Researcher: The target is a bacterial DUF465 domain-containing protein: MLGENHSIHHEFPDFHQKIDALVDADPTFKALVLEHDKLDKQIRGLEMRESPISDPEMERLKQERIRLKDTIYHRLG

The starting nanobody, numbered sequentially rather than by an antibody scheme, is: QVQLVESGGGLVQVGGSLRLSCVVSGSISDLGIMGWYRQAPGKRREMVADILVTGTAVYAGSVKGRFTISRDNAKKTSYLQMNNVKPEDTGVYYCRLIGYSDYWGQGTQVTVSS

Predicted starting complex, target first:
Amino acid sequence: MLGENHSIHHEFPDFHQKIDALVDADPTFKALVLEHDKLDKQIRGLEMRESPISDPEMERLKQERIRLKDTIYHRLG
Amino acid sequence: QVQLVESGGGLVQVGGSLRLSCVVSGSISDLGIMGWYRQAPGKRREMVADILVTGTAVYAGSVKGRFTISRDNAKKTSYLQMNNVKPEDTGVYYCRLIGYSDYWGQGTQVTVSS
């Protein structure tokens, strides 16, 4: 999927330059963004394929993505 | 109300080992990133290690290969295993929780003696 490295950029359109700067300077922030975008790709792939993953398991993945997004947001502020 | 309590600090000989623990107490549903930071006298507080909710660990270059961070989400606890300690590891070690809010422990002293 084209543009996956930009998934967190789509969530935070006003912070593109700060996100890029933190990814370059902060290895923990870089790890956060990579983990979030990997999980987001996983979730989108499962939804598009109508995968046999259970509804509670899909909800768990979506909650984990939300937690990563919130942690990223906290570090942007 | 969320509180972070460090334990395991103390005196350790150069080349020795020490294990720090941080227990998160209070009403919290989101553990987030758990981390360990340290501050030597007259210096800035610096990151030692962070561990993501997924279990991915990130280390400062000065401790990589010597320290290991881990977490037990069921016990709401993070651990810092300090091996092959050096005099420059001396300082106050703070645990940190980054989730919806940012929380710090009170710190525990680690002193490396020769």

Modeller: All structures and binding changes here are computational predictions, unconfirmed by measurement.

Researcher: The first trial changes the binder's aspartate 102 to alanine, in CDR3. The aspartate grazes target His74.

Modeller: Against the starting design, our reference, this is predicted to diminish binding. No reliable pose emerges, which so light a contact hardly explains.

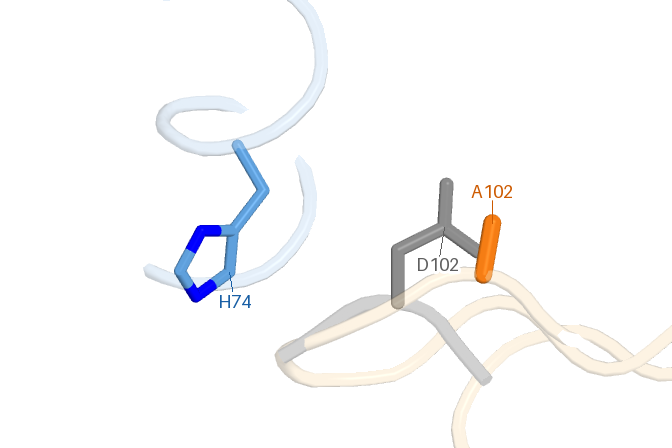
Aspartate 102 to alanine near target His74, with the old side chain gray, the new orange and target residues blue. Only one of the repeated predictions is pictured each time, with dashes for its possible hydrogen bonds; some don't hold up in repeat predictions, and the text doesn't count them.

Researcher: What about threonine 56 to leucine with isoleucine 98 to glutamate? In CDR2, Thr56 hydrogen-bonds to target Glu35, while Ile98 in CDR3 brushes target His74 and Arg75.

Modeller: The pair is predicted to diminish binding, and the pose is uncertain. Leucine's side chain cannot hydrogen-bond, which may matter, but either change could be responsible.

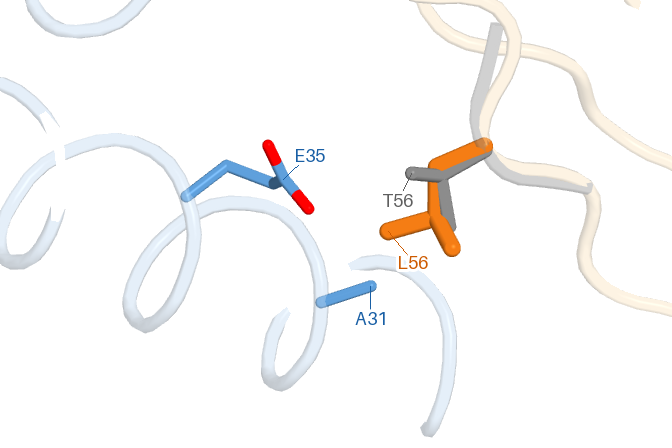
Threonine 56 to leucine, overlaid on the reference pose, near target Ala31 and Glu35.

Researcher: Next come aspartate 30 to glycine and aspartate 50 to alanine. CDR1's Asp30 forms a salt bridge with target Arg67, and CDR2's Asp50 hydrogen-bonds to target Thr28.

Modeller: Predicted binding diminishes, with no convincing pose. Removing both carboxylates probably costs two polar anchors, though their shares cannot be separated.

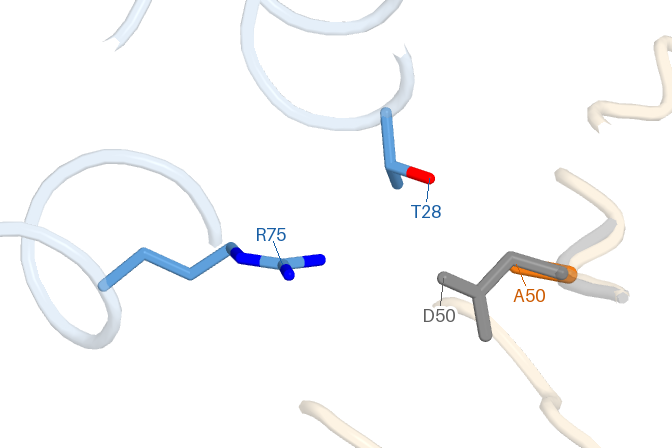
Aspartate 50 to alanine, overlaid on the reference pose, near target Thr28 and Arg75.

Researcher: And serine 29 to asparagine? This CDR1 serine has no consistent target contact.

Modeller: Predicted binding is essentially unchanged, so the reference stays. Asparagine makes no lasting contact either, although the binder's Tyr100 gains hydrogen bonds to target Asp70 and His74.

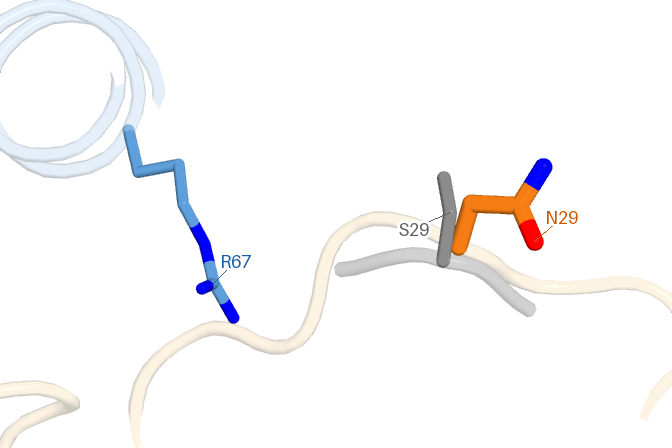
Serine 29 to asparagine, with target Arg67.

Researcher: What does valine 58 to isoleucine do? The valine, in CDR2, rests against target Pro27 and Thr28.

Modeller: It is predicted to diminish binding and leaves the pose unresolved. The fit may be too snug for even one more carbon.

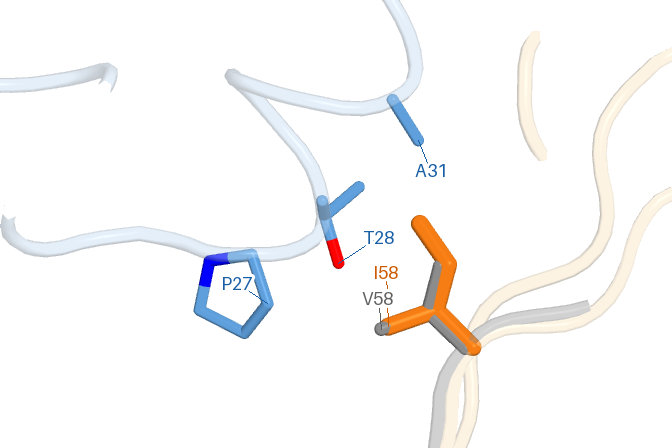
Valine 58 to isoleucine, overlaid on the reference pose, near target Pro27, Thr28 and Ala31.

Researcher: Take valine 53 to isoleucine with isoleucine 98 to leucine. Val53, in CDR2, has no regular contact, and Ile98 skims target His74 and Arg75.

Modeller: Together they are predicted to diminish binding. There is no dependable pose, and the old contacts do not explain why such mild changes matter.

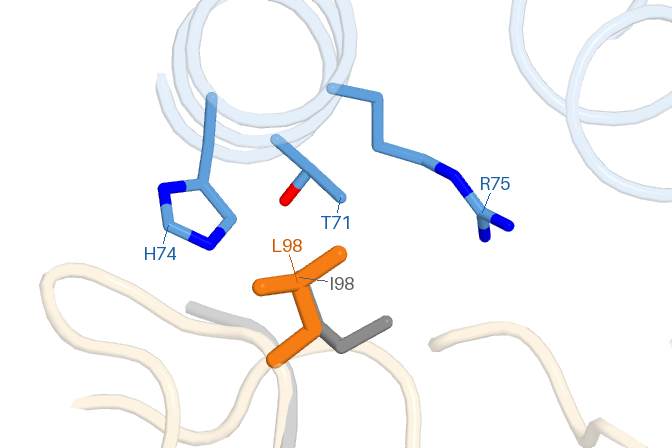
Isoleucine 98 to leucine, overlaid on the reference pose, near target Thr71, His74 and Arg75.

Researcher: How about isoleucine 33 to tyrosine, in CDR1? The isoleucine lies against target Leu32 and Thr71.

Modeller: Expected binding diminishes, without a clear pose. A bulky ring with a polar tip probably fits poorly against these two helical residues.

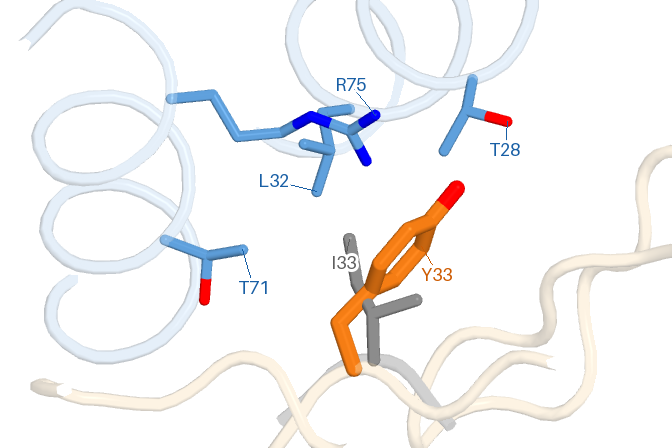
Isoleucine 33 to tyrosine, overlaid on the reference pose, near target Thr28, Leu32, Thr71 and Arg75.

Researcher: Now threonine 54 to serine, in CDR2. The threonine both presses against target Glu35 and hydrogen-bonds to it.

Modeller: This is predicted to boost binding and becomes the reference. Serine keeps the hydrogen bond without the packing, suggesting that the hydroxyl matters and the methyl is dispensable.

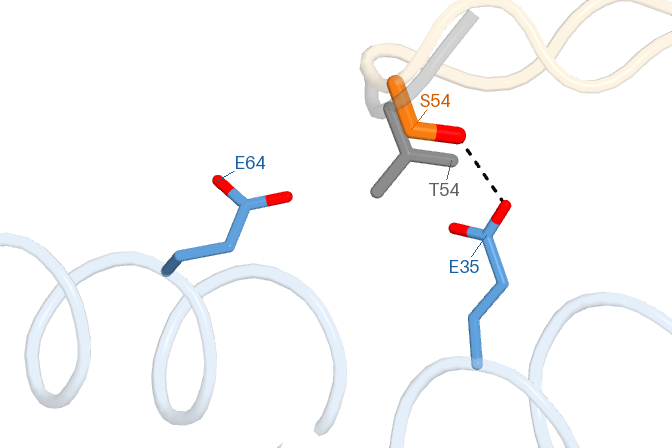
Threonine 54 to serine, with target Glu35 and Glu64.

Researcher: Then valine 53 to phenylalanine with glycine 99 to threonine? In this reference Val53 contacts target Arg67, and CDR3's Gly99 just reaches target His74.

Modeller: The combination is predicted to boost binding, so both carry forward. Phe53 lies against Arg67, Thr99 brushes target Thr71 and His74, and the binder's Ile98 now packs against target Arg75. Aromatic rings pair well with arginine, but neither change can take the credit alone.

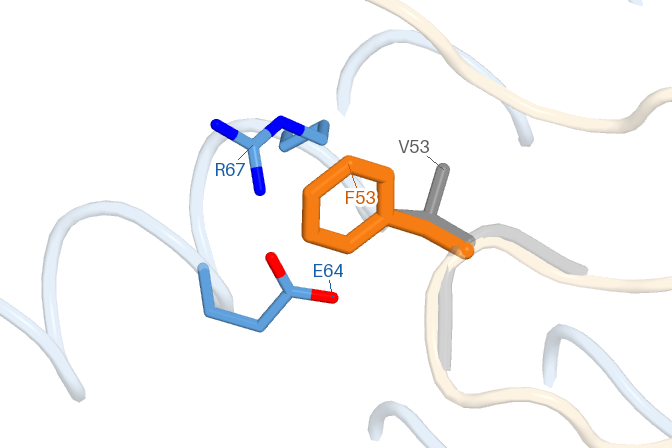
Valine 53 to phenylalanine, with target Glu64 and Arg67.

Researcher: What happens with valine 58 to lysine, where the valine meets target Pro27 and Thr28?

Modeller: It is predicted to diminish binding sharply, with no trustworthy pose. As with isoleucine, size may be the problem, now compounded by charge at a largely nonpolar contact.

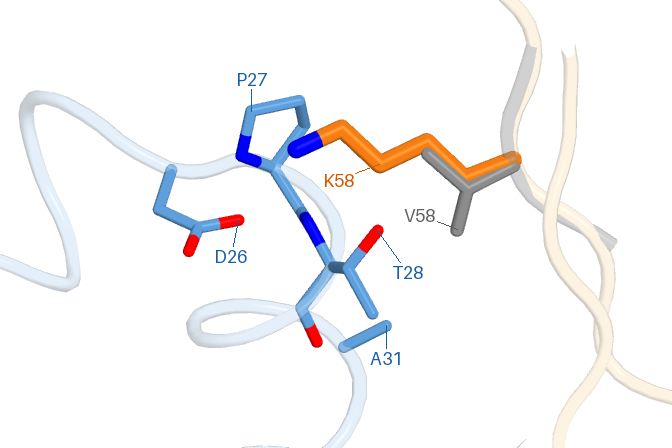
Valine 58 to lysine, overlaid on the reference pose, near target Asp26, Pro27, Thr28 and Ala31.

Researcher: And aspartate 30 to valine? The aspartate packs against target Arg67 and forms their salt bridge.

Modeller: That is predicted to diminish binding. Valine still touches Arg67 but loses the salt bridge, so the charge seems to be what counts.

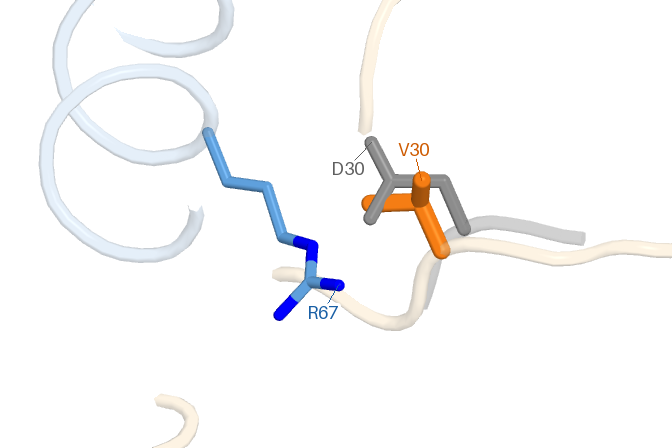
Aspartate 30 to valine, with target Arg67.

Researcher: Consider leucine 52 to alanine with threonine 99 to leucine. CDR2's Leu52 covers target Ala31, Leu32 and Glu35, while Thr99 lightly touches target Thr71 and His74.

Modeller: Predicted binding diminishes greatly, and no pose is convincing. Alanine probably leaves a hydrophobic gap, though Leu99 could contribute too.

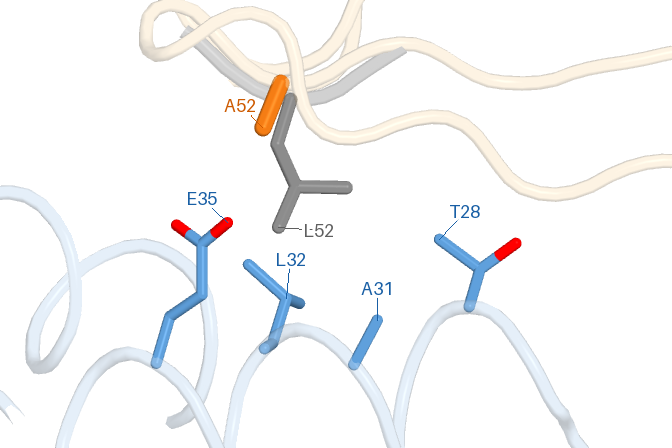
Leucine 52 to alanine, overlaid on the reference pose, near target Thr28, Ala31, Leu32 and Glu35.

Researcher: What about threonine 56 to histidine with isoleucine 98 to glutamate? Thr56 hydrogen-bonds to target Glu35, and Ile98 leans on target Arg75.

Modeller: These are predicted to boost binding, making a new reference. His56 only grazes target Ala31 and Glu35, while Glu98 packs against target His74 and Arg75 and forms a salt bridge with the arginine. The binder's Asp50 also pairs with Arg75, and its Asp102 hydrogen-bonds to His74, although its Arg96 sits near Arg75's like charge. Charge pairing plausibly helps, but Glu98 also appeared in the unfavorable Leu56 pair, so its effect may depend on context.

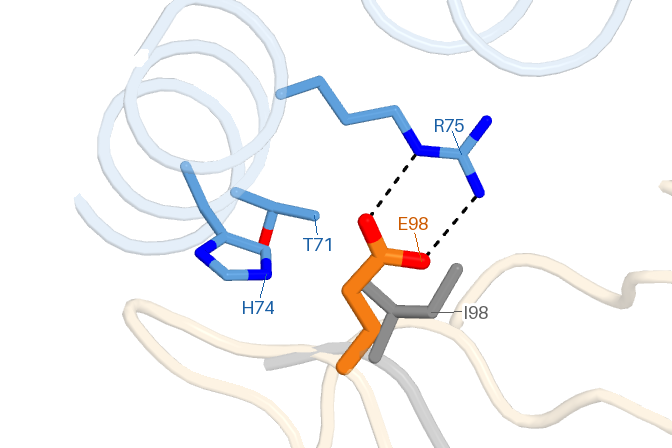
Isoleucine 98 to glutamate, with target Thr71, His74 and Arg75.

Researcher: Next is tyrosine 100 to arginine, in CDR3. The tyrosine's backbone hydrogen-bonds to target His74.

Modeller: The change is predicted to boost binding and joins the reference. Arginine keeps that bond and adds packing and a salt bridge with target Asp70, the likely source of the gain.

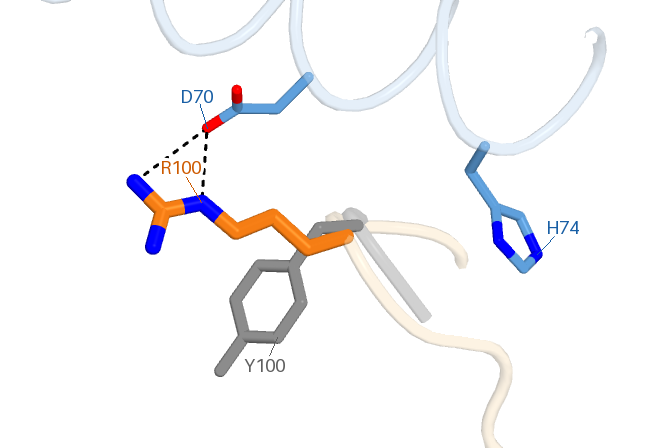
Tyrosine 100 to arginine, with target Asp70 and His74.

Researcher: How do aspartate 50 to glycine and valine 58 to leucine fare? Asp50 bonds to target Thr28 and Arg75, and Val58 sits against target Pro27 and Thr28.

Modeller: They are predicted to diminish binding severely, leaving no credible pose. Glycine removes a polar anchor and leucine may crowd the valine's site; either could be the cause.

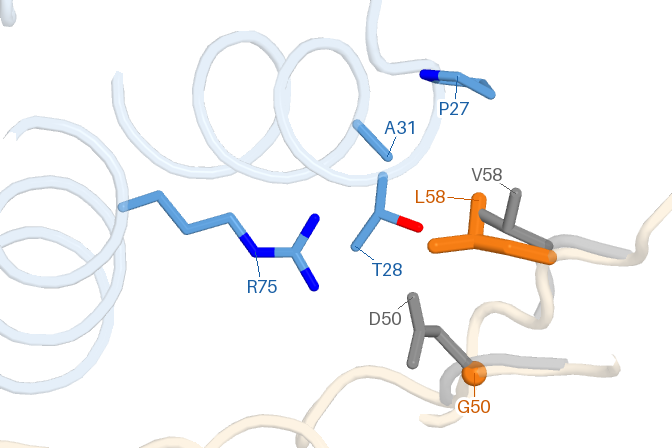
Valine 58 to leucine and aspartate 50 to glycine, overlaid on the reference pose, near target Pro27, Thr28, Ala31 and Arg75.

Researcher: And leucine 52 to histidine with glutamate 98 to tyrosine? Leu52 spans target Ala31, Leu32 and Glu35, while Glu98 touches target His74 and pairs with Arg75.

Modeller: Expected binding diminishes steeply, and the nanobody shifts. His52 retains only Glu35. Tyr98 contacts target Thr28, Phe29 and Leu32 and hydrogen-bonds to Arg75, and the binder's Tyr37, Met47 and His56 gain contacts. However, its Asp30, Asp50 and Glu98 salt bridges disappear, as does Ile33's packing against target Thr71. The new contacts apparently cannot compensate.

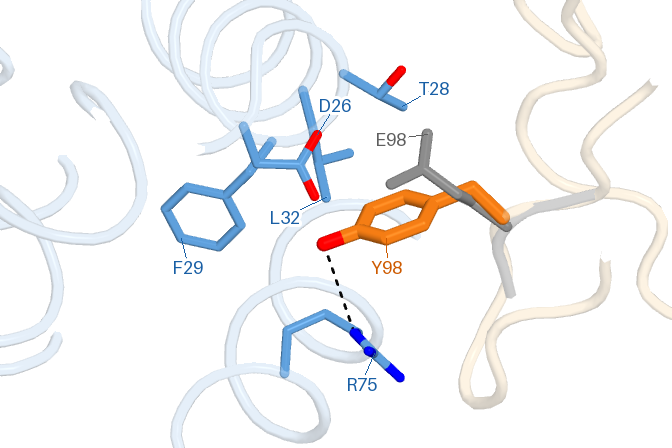
Glutamate 98 to tyrosine, with the old binder overlaid on the new pose, near target Asp26, Thr28, Phe29, Leu32 and Arg75.

Researcher: What of arginine 100 to aspartate? The arginine pairs with target Asp70, and its backbone bonds to target His74.

Modeller: This is predicted to diminish binding greatly, with no reliable pose. Reversing the charge probably turns attraction to Asp70 into repulsion.

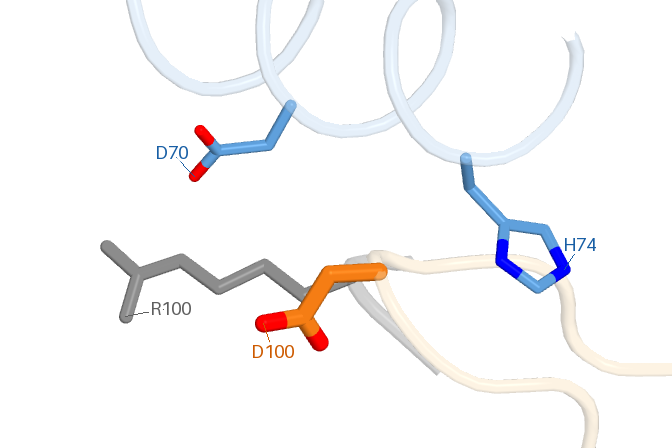
Arginine 100 to aspartate, overlaid on the reference pose, near target Asp70 and His74.

Researcher: Which design is best overall?

Modeller: The one carrying Phe53, Ser54, His56, Glu98, Thr99 and Arg100. It is predicted to bind far better than the start, with moderate confidence in its interface: QVQLVESGGGLVQVGGSLRLSCVVSGSISDLGIMGWYRQAPGKRREMVADILFSGHAVYAGSVKGRFTISRDNAKKTSYLQMNNVKPEDTGVYYCRLETRSDYWGQGTQVTVSS

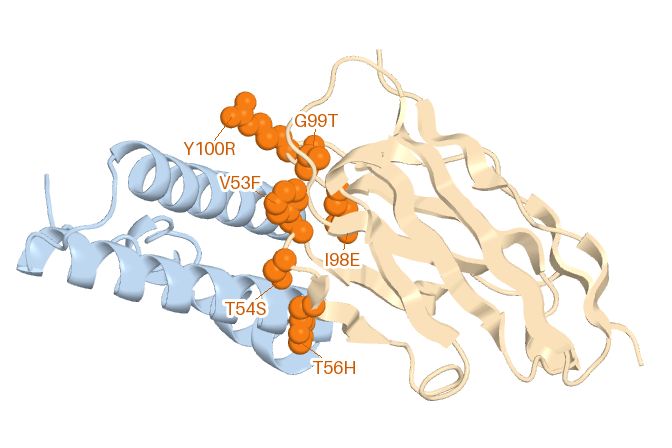
The final complex, with the target pale blue, the binder pale orange and side chains differing from the start as orange spheres.

Researcher: What does this target want from a binder?

Modeller: The predictions favor matched charges around a close-fitting hydrophobic patch. On the binder, that means Asp30 facing target Arg67, Asp50 and Glu98 facing target Arg75, and Arg100 facing target Asp70. Aliphatic Ile33 and Leu52 cover target Leu32 and its neighbors, while compact Val58 suits target Pro27 and Thr28. Ser54 offers a small hydroxyl to target Glu35, Phe53 rests against target Arg67, and Asp102 is worth keeping beside target His74. Support for positions 50, 52, 53 and 98 comes only from paired changes.

The predictions argue against removing those acids, placing an acid at binder position 100, enlarging 33 or 58, or making 52 small or polar.